Interviewer: The target is an RNA helicase from a Clostridiales bacterium, or possibly one domain of it: MKTIKLKLDYSDSPICGEYYSIEKHCVVTKVSVVDNDKKLQNICKKMQDMYSSYYEFDSHGEACWFNKEQQKEDKPKMLELLTELKARLDEINDGTFEIEDLITPEYDKI

The starting design is a helical minibinder of 80 residues: NKKEEKKEKFIKYLIVKLPKILKILKDNIDELSKEELSGLIEFAIELIEILEKYASKKYQKHIKKMAKKLEKLSEIVENQ

Folding the sequences together gives this model.
């Protein structure tokens, strides 16, 4: 049973991969149904772009500044995307993986 | 310029990630072996050297702050 972790970080997909694929030129999970699903890829790209947009550079006297107010304003949108992501993962799950959602606990603090 | 754009993206990625690496190092200073800590410190030094050499001037003050933090952590590890 493989555990797929969901976590947000700058310029990373919310679906955490552990292996670099030379063929795909990206980090993958090696769970084929997950790595090849275009609907997941689309949702992940939206979440990645939204989360990465909270990082501002050469702003507020800092090289890197995290916009907590924008993250708070976006909270309903991000949680909707997370719900869509989990729903798609459940839809394609053939019993070979389980999900560890590290995003919800972080967003509950907002 | 596509080449300059790719360089800037990479530099921004390092600027975001390096403070997180320093935090991991600091938070685990009592849980990792001296050899493991030294390996992480050497890795962080290489990243700082890349940033010092290639990052635009506007980031250099921030990079110096991170280098000072790493230096303090290195001294702590050497004294273990």

What does the site look like?

Designer: The target's strands supply Tyr55, Phe57 and Cys64. Its loops supply Asp9, Tyr10, Ser11 and Asp12, along with Asp58, Gly61, Glu62 and Ala63, so aromatic and small residues lie among acidic ones. The starting design has no reliable predicted position on the target. All the structures and binding effects here, however plausible, are computed rather than measured.

Interviewer: Each variant is compared with the parent sequence, the best design up to that point. Is binding lost with Lys20→Trp, in the binder's first helix?

Designer: Yes, predicted binding declines. A flexible, charged side chain gives way to a bulky aromatic one, but neither version settles convincingly on the target, so contacts cannot tell us why.

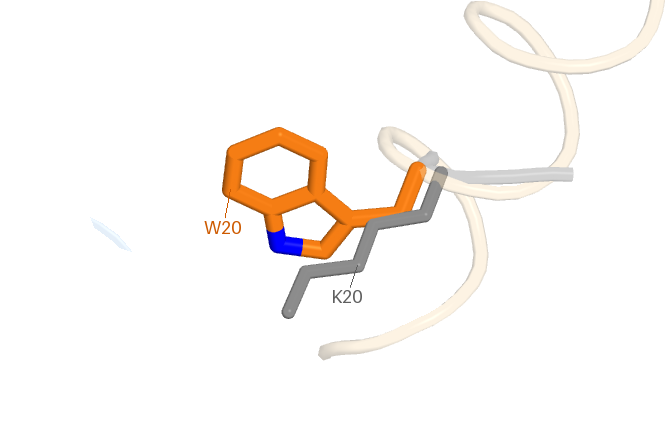
Lys20→Trp, with the old binder laid onto the new pose and no target residue near enough to draw; close-ups show the old side chain in gray, the new in orange and target residues in blue. Dashes in these pictures mark polar contacts in a single prediction; the text goes by what most predictions agree on, which may be fewer bonds.

Interviewer: Does the Lys17→Tyr variant, in the same helix, improve binding?

Designer: No, it is a predicted regression. The binder's placement is uncertain with either residue, which leaves the cause open. Both lysines stay.

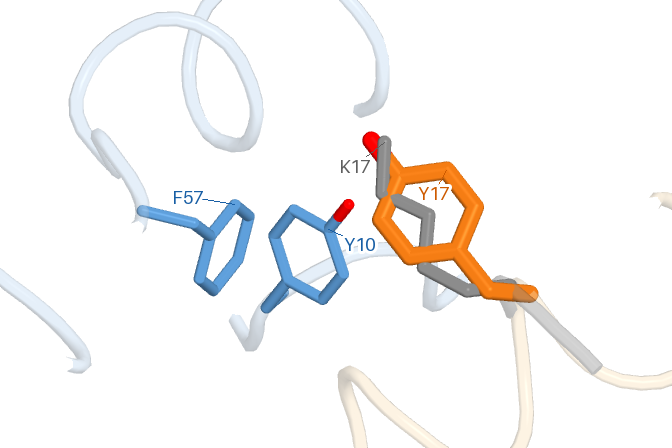
Lys17→Tyr near target Tyr10 and Phe57, with the old binder laid onto the new pose.

Interviewer: Does Met66→Trp, in the third helix, reduce the binder's hold on the target?

Designer: No, the modelled hold becomes far firmer. The binder now takes up a definite position, with Trp66 against the target's Ala63. An alanine leaves room for a large neighbor, and the broad, rigid indole may cover it better than flexible methionine can. Trp66 enters the parent sequence.

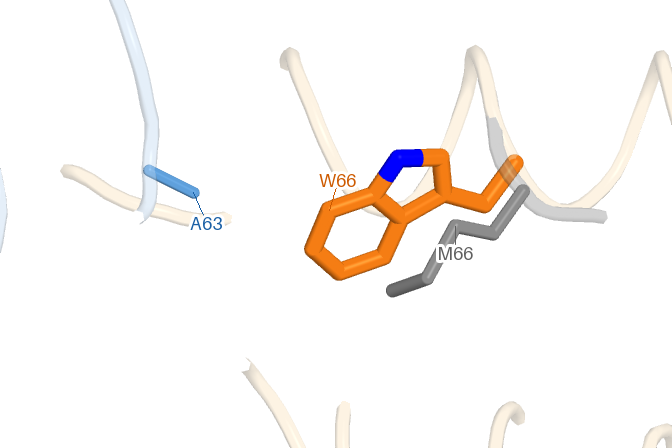
Met66→Trp beside target Ala63.

Interviewer: Is the His62→Tyr variant, one turn back along that helix, going to bind worse?

Designer: No, it is predicted to bind better. The binder's His62 rests against the target's Glu62 and Ala63. Tyrosine keeps both, extends to Gly61 and Asp58, and forms a hydrogen bond with Asp58. It plausibly suits this loop by offering a flat ring to small residues and a hydroxyl to an acid. The binder's Tyr59 also shifts from target Ala63 to Phe57. This change is carried forward.

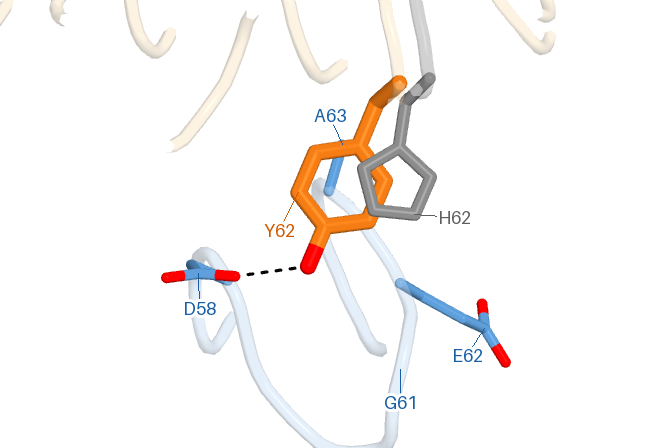
His62→Tyr with target Asp58, Gly61, Glu62 and Ala63.

Interviewer: Suppose someone swaps in Ile15→Leu, in the first helix. Is that an upgrade?

Designer: No, the prediction is more of a wash. Isoleucine touches the target's Phe57, Ala63 and Cys64, while leucine keeps only Phe57. The other contacts seem dispensable as long as a similar hydrophobic side chain meets that ring. With nothing gained, Ile15 stays.

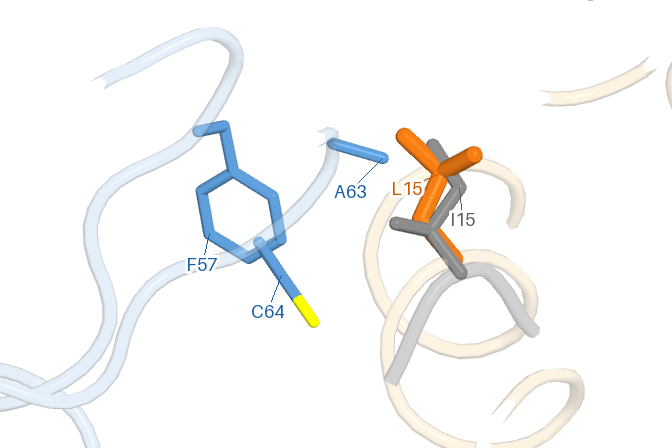
Ile15→Leu with target Phe57, Ala63 and Cys64.

Interviewer: Is binding lost with Tyr62→Arg?

Designer: Yes, predicted binding declines sharply. Arginine might seem a natural partner for an acidic loop, but it forms no salt bridge and keeps only the target's Ala63. The hydrogen bond to Asp58 goes, as does the packing along Asp58, Gly61 and Glu62, and the binder's Tyr59 meets Ala63 again. Positive charge apparently cannot replace the fit of tyrosine.

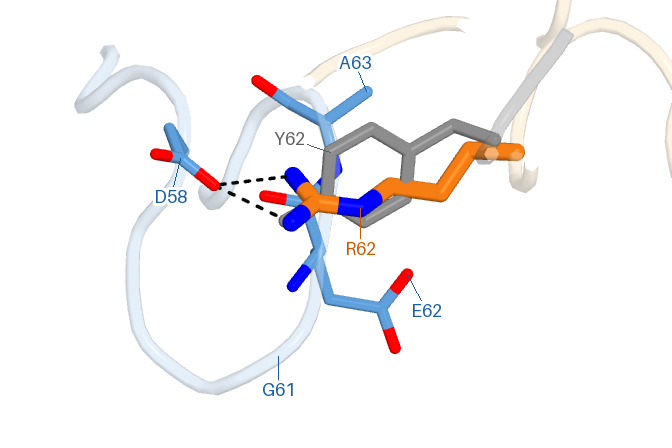
Tyr62→Arg with target Asp58, Gly61, Glu62 and Ala63.

Interviewer: Does Tyr59→Trp, also in the third helix, represent an improvement?

Designer: No, a regression in the prediction. Tryptophan keeps tyrosine's contact with the target's Phe57 and adds Asp58 and Ala63. However, the binder's Ile15 loses target Cys64, its Lys58 loses Asp58, and its Tyr62 loses Gly61. The larger ring may make room for itself at its neighbors' expense.

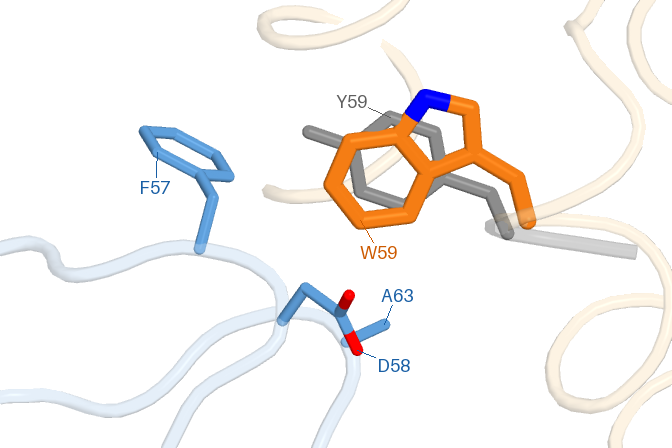
Tyr59→Trp with target Phe57, Asp58 and Ala63.

Interviewer: Does Lys58→Tyr, next door, weaken the hold?

Designer: Yes, the computed hold is greatly reduced. Lysine lies against the target's Asp58. Tyrosine does too, and also reaches target Glu62, hydrogen bonding to its backbone. But the binder's Tyr62 lets go of Asp58 entirely and bonds to the backbone of target Gly61, while its Tyr59 moves from Phe57 to Ala63. The new contacts probably displace more valuable ones, and removing a positive charge beside an acidic loop may add to the cost.

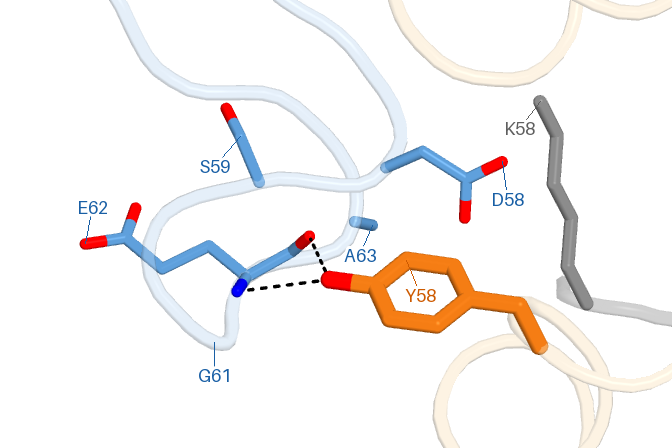
Lys58→Tyr with target Asp58, Ser59, Gly61, Glu62 and Ala63.

Interviewer: Is the Tyr62→Gly variant going to bind worse?

Designer: Yes, far worse by prediction. The ring and its hydrogen bond vanish, leaving only a faint contact with the target's Ala63. The binder's Tyr59 picks up Ala63 and its Lys65 bonds to the backbone of target Gly61, without making up the loss. Glycine also tends to destabilize helices, but since arginine fares badly too, the missing tyrosine contacts are the likelier common cause.

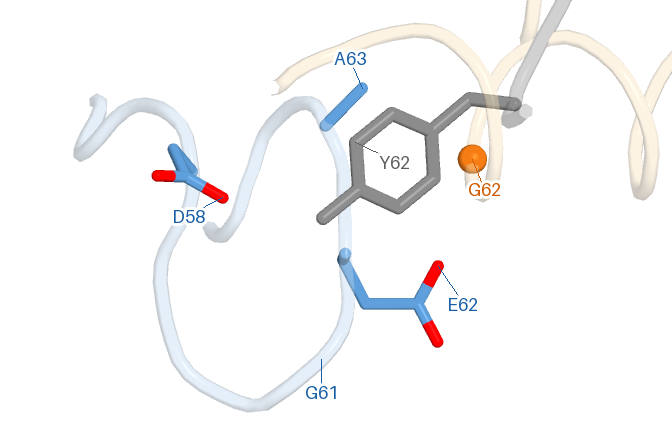
Tyr62→Gly with target Asp58, Gly61, Glu62 and Ala63.

Interviewer: Would swapping in Trp66→Phe be an upgrade?

Designer: No, a predicted downgrade. Both rings sit against the target's Ala63, so the contacts alone do not explain it. With methionine and phenylalanine both falling short, tryptophan's greater surface is a reasonable guess.

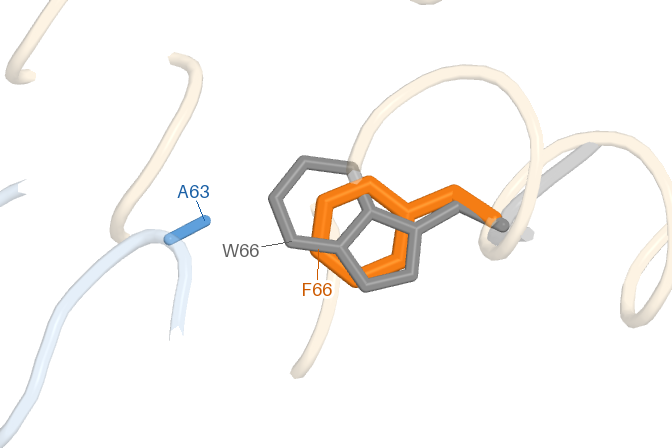
Trp66→Phe beside target Ala63.

Interviewer: Back in the first helix, is binding lost with Pro19→Lys?

Designer: No, predicted binding is gained. Proline has no lasting contact with the target. Lysine forms a salt bridge with the target's Glu62, lies against Cys64 and hydrogen bonds to that residue's backbone. Its long side chain seems well suited to spanning the strand and the acidic loop, and removing a proline may also steady the helix. Lys19 joins the parent sequence.

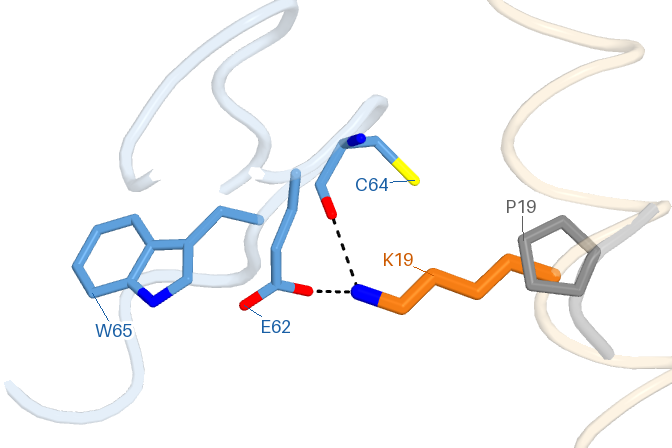
Pro19→Lys with target Glu62, Cys64 and Trp65.

Interviewer: Does Lys12→Arg, earlier in that helix, improve binding?

Designer: No, modelled binding is neither better nor worse. Either side chain lies against the target's Tyr10 and Phe57, although with arginine the binder's Tyr13 loses Tyr10. Both are long and positive, and seem to serve equally beside those rings. Lys12 remains.

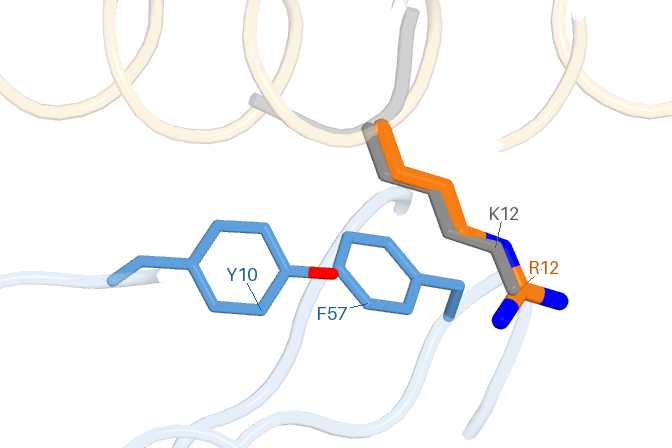
Lys12→Arg with target Tyr10 and Phe57.

Interviewer: Does Lys26→Glu, further along the helix, loosen the hold?

Designer: No, the predicted hold is essentially unaffected. Neither residue makes sustained contact with the target, which is probably why reversing the charge matters so little. The change is not kept.

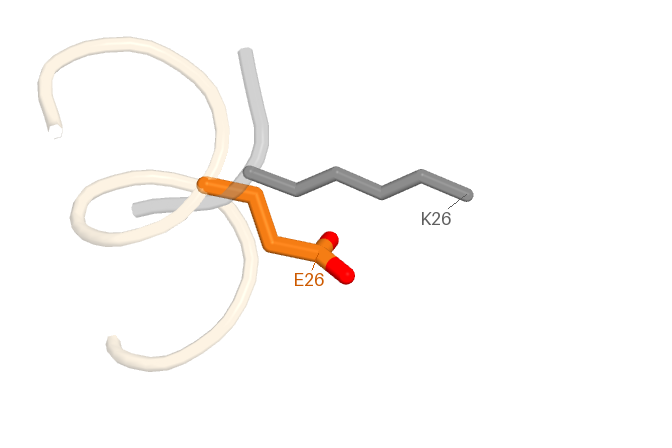
Lys26→Glu, with no target residue near enough to draw.

Interviewer: Is the Lys65→Arg variant, in the third helix, going to bind worse?

Designer: No, it is expected to bind about equally. Lysine has no stable partner on the target, and arginine only grazes Gly61, apparently too lightly to matter. The parent sequence keeps lysine.

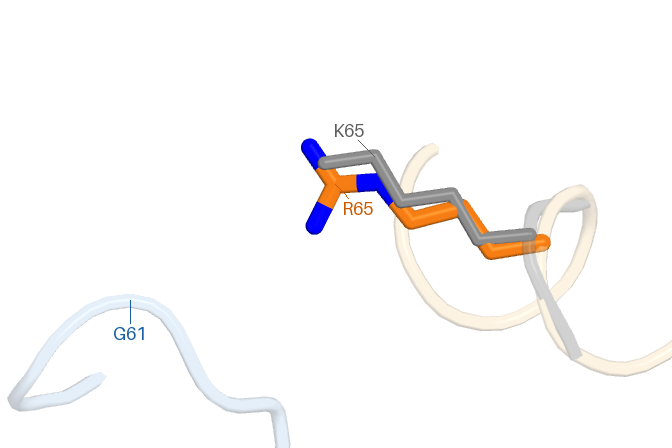
Lys65→Arg near target Gly61.

Interviewer: Suppose the change is Val16→Ser, in the first helix. Is that an upgrade?

Designer: No, a computed downgrade. Valine nestles among the target's Tyr10, Tyr55, Phe57 and Cys64, while serine reaches only Tyr10. The binder's Ile15 also loses Cys64, and its Lys20 comes close to the like-charged target Lys7. A small polar side chain probably leaves this hydrophobic patch poorly filled.

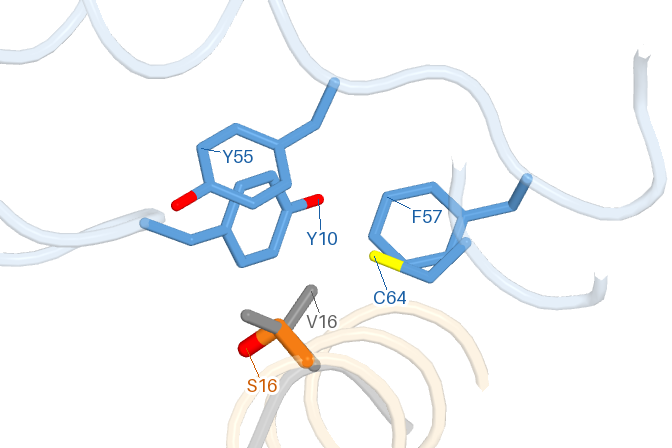
Val16→Ser with target Tyr10, Tyr55, Phe57 and Cys64.

Interviewer: Is binding lost with Lys61→Glu, in the third helix?

Designer: No, predicted binding is preserved. Lysine only brushes the target's Asp58, and glutamate makes no persistent contact. The position seems too peripheral for its charge to count, and the change is left out.

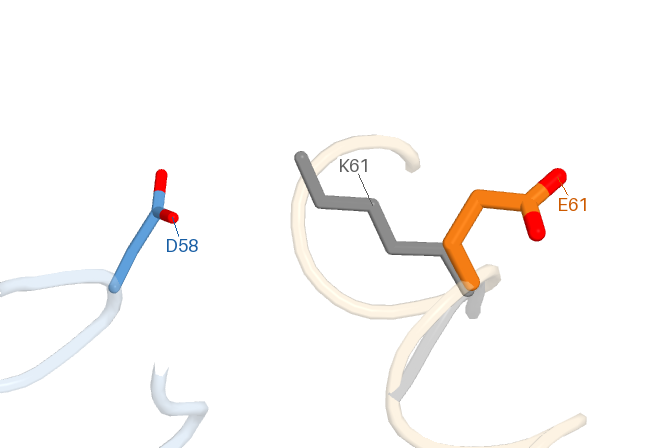
Lys61→Glu near target Asp58.

Interviewer: Which design comes out best overall?

Designer: The one carrying Met66→Trp, His62→Tyr and Pro19→Lys. It is predicted to bind far better than the starting design, with a confidently modelled interface. Its sequence is: NKKEEKKEKFIKYLIVKLKKILKILKDNIDELSKEELSGLIEFAIELIEILEKYASKKYQKYIKKWAKKLEKLSEIVENQ

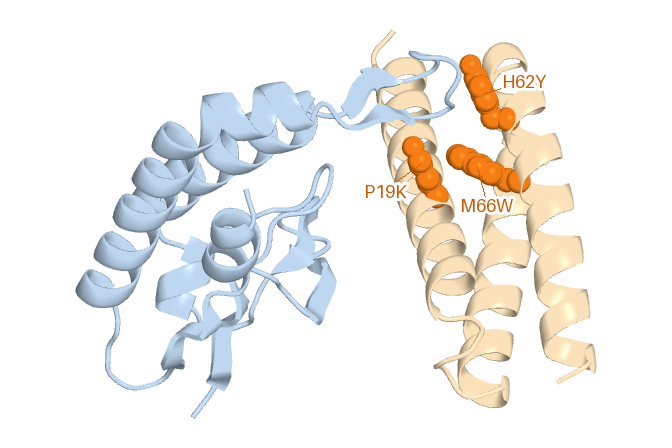
The whole final complex, with the target in pale blue, the binder in pale orange and the side chains that differ from the start as orange spheres.

Interviewer: What does this target want from a binder?

Designer: The predictions favor two helices sharing the site. On the binder's third helix, they favor tryptophan at 66 over the target's Ala63, and tyrosine at 62 lying along the loop and hydrogen bonding to Asp58. Beside these, the binder's Tyr59 meets target Phe57 and its Lys58 meets Asp58.

On the first helix, they favor a hydrophobic residue such as valine at 16 among the target's aromatic rings and Cys64, isoleucine or leucine at 15, and lysine or arginine at 12. Lysines border this patch. In the final model, the binder's Lys19 pairs with target Glu62, its Lys17 and Lys20 both pair with Asp9, and Lys20 also hydrogen bonds to Tyr55.

The predictions argue against bulkier rings at binder positions 58 and 59, where new contacts cost existing ones, and against shrinking Trp66, replacing Tyr62 or putting a small polar residue at 16. Aromatics at 17 and 20 also fare worse, though only in designs with uncertain placement. The changes at 26, 61 and 65 make little difference, so charge seems most useful where it can reach a specific partner.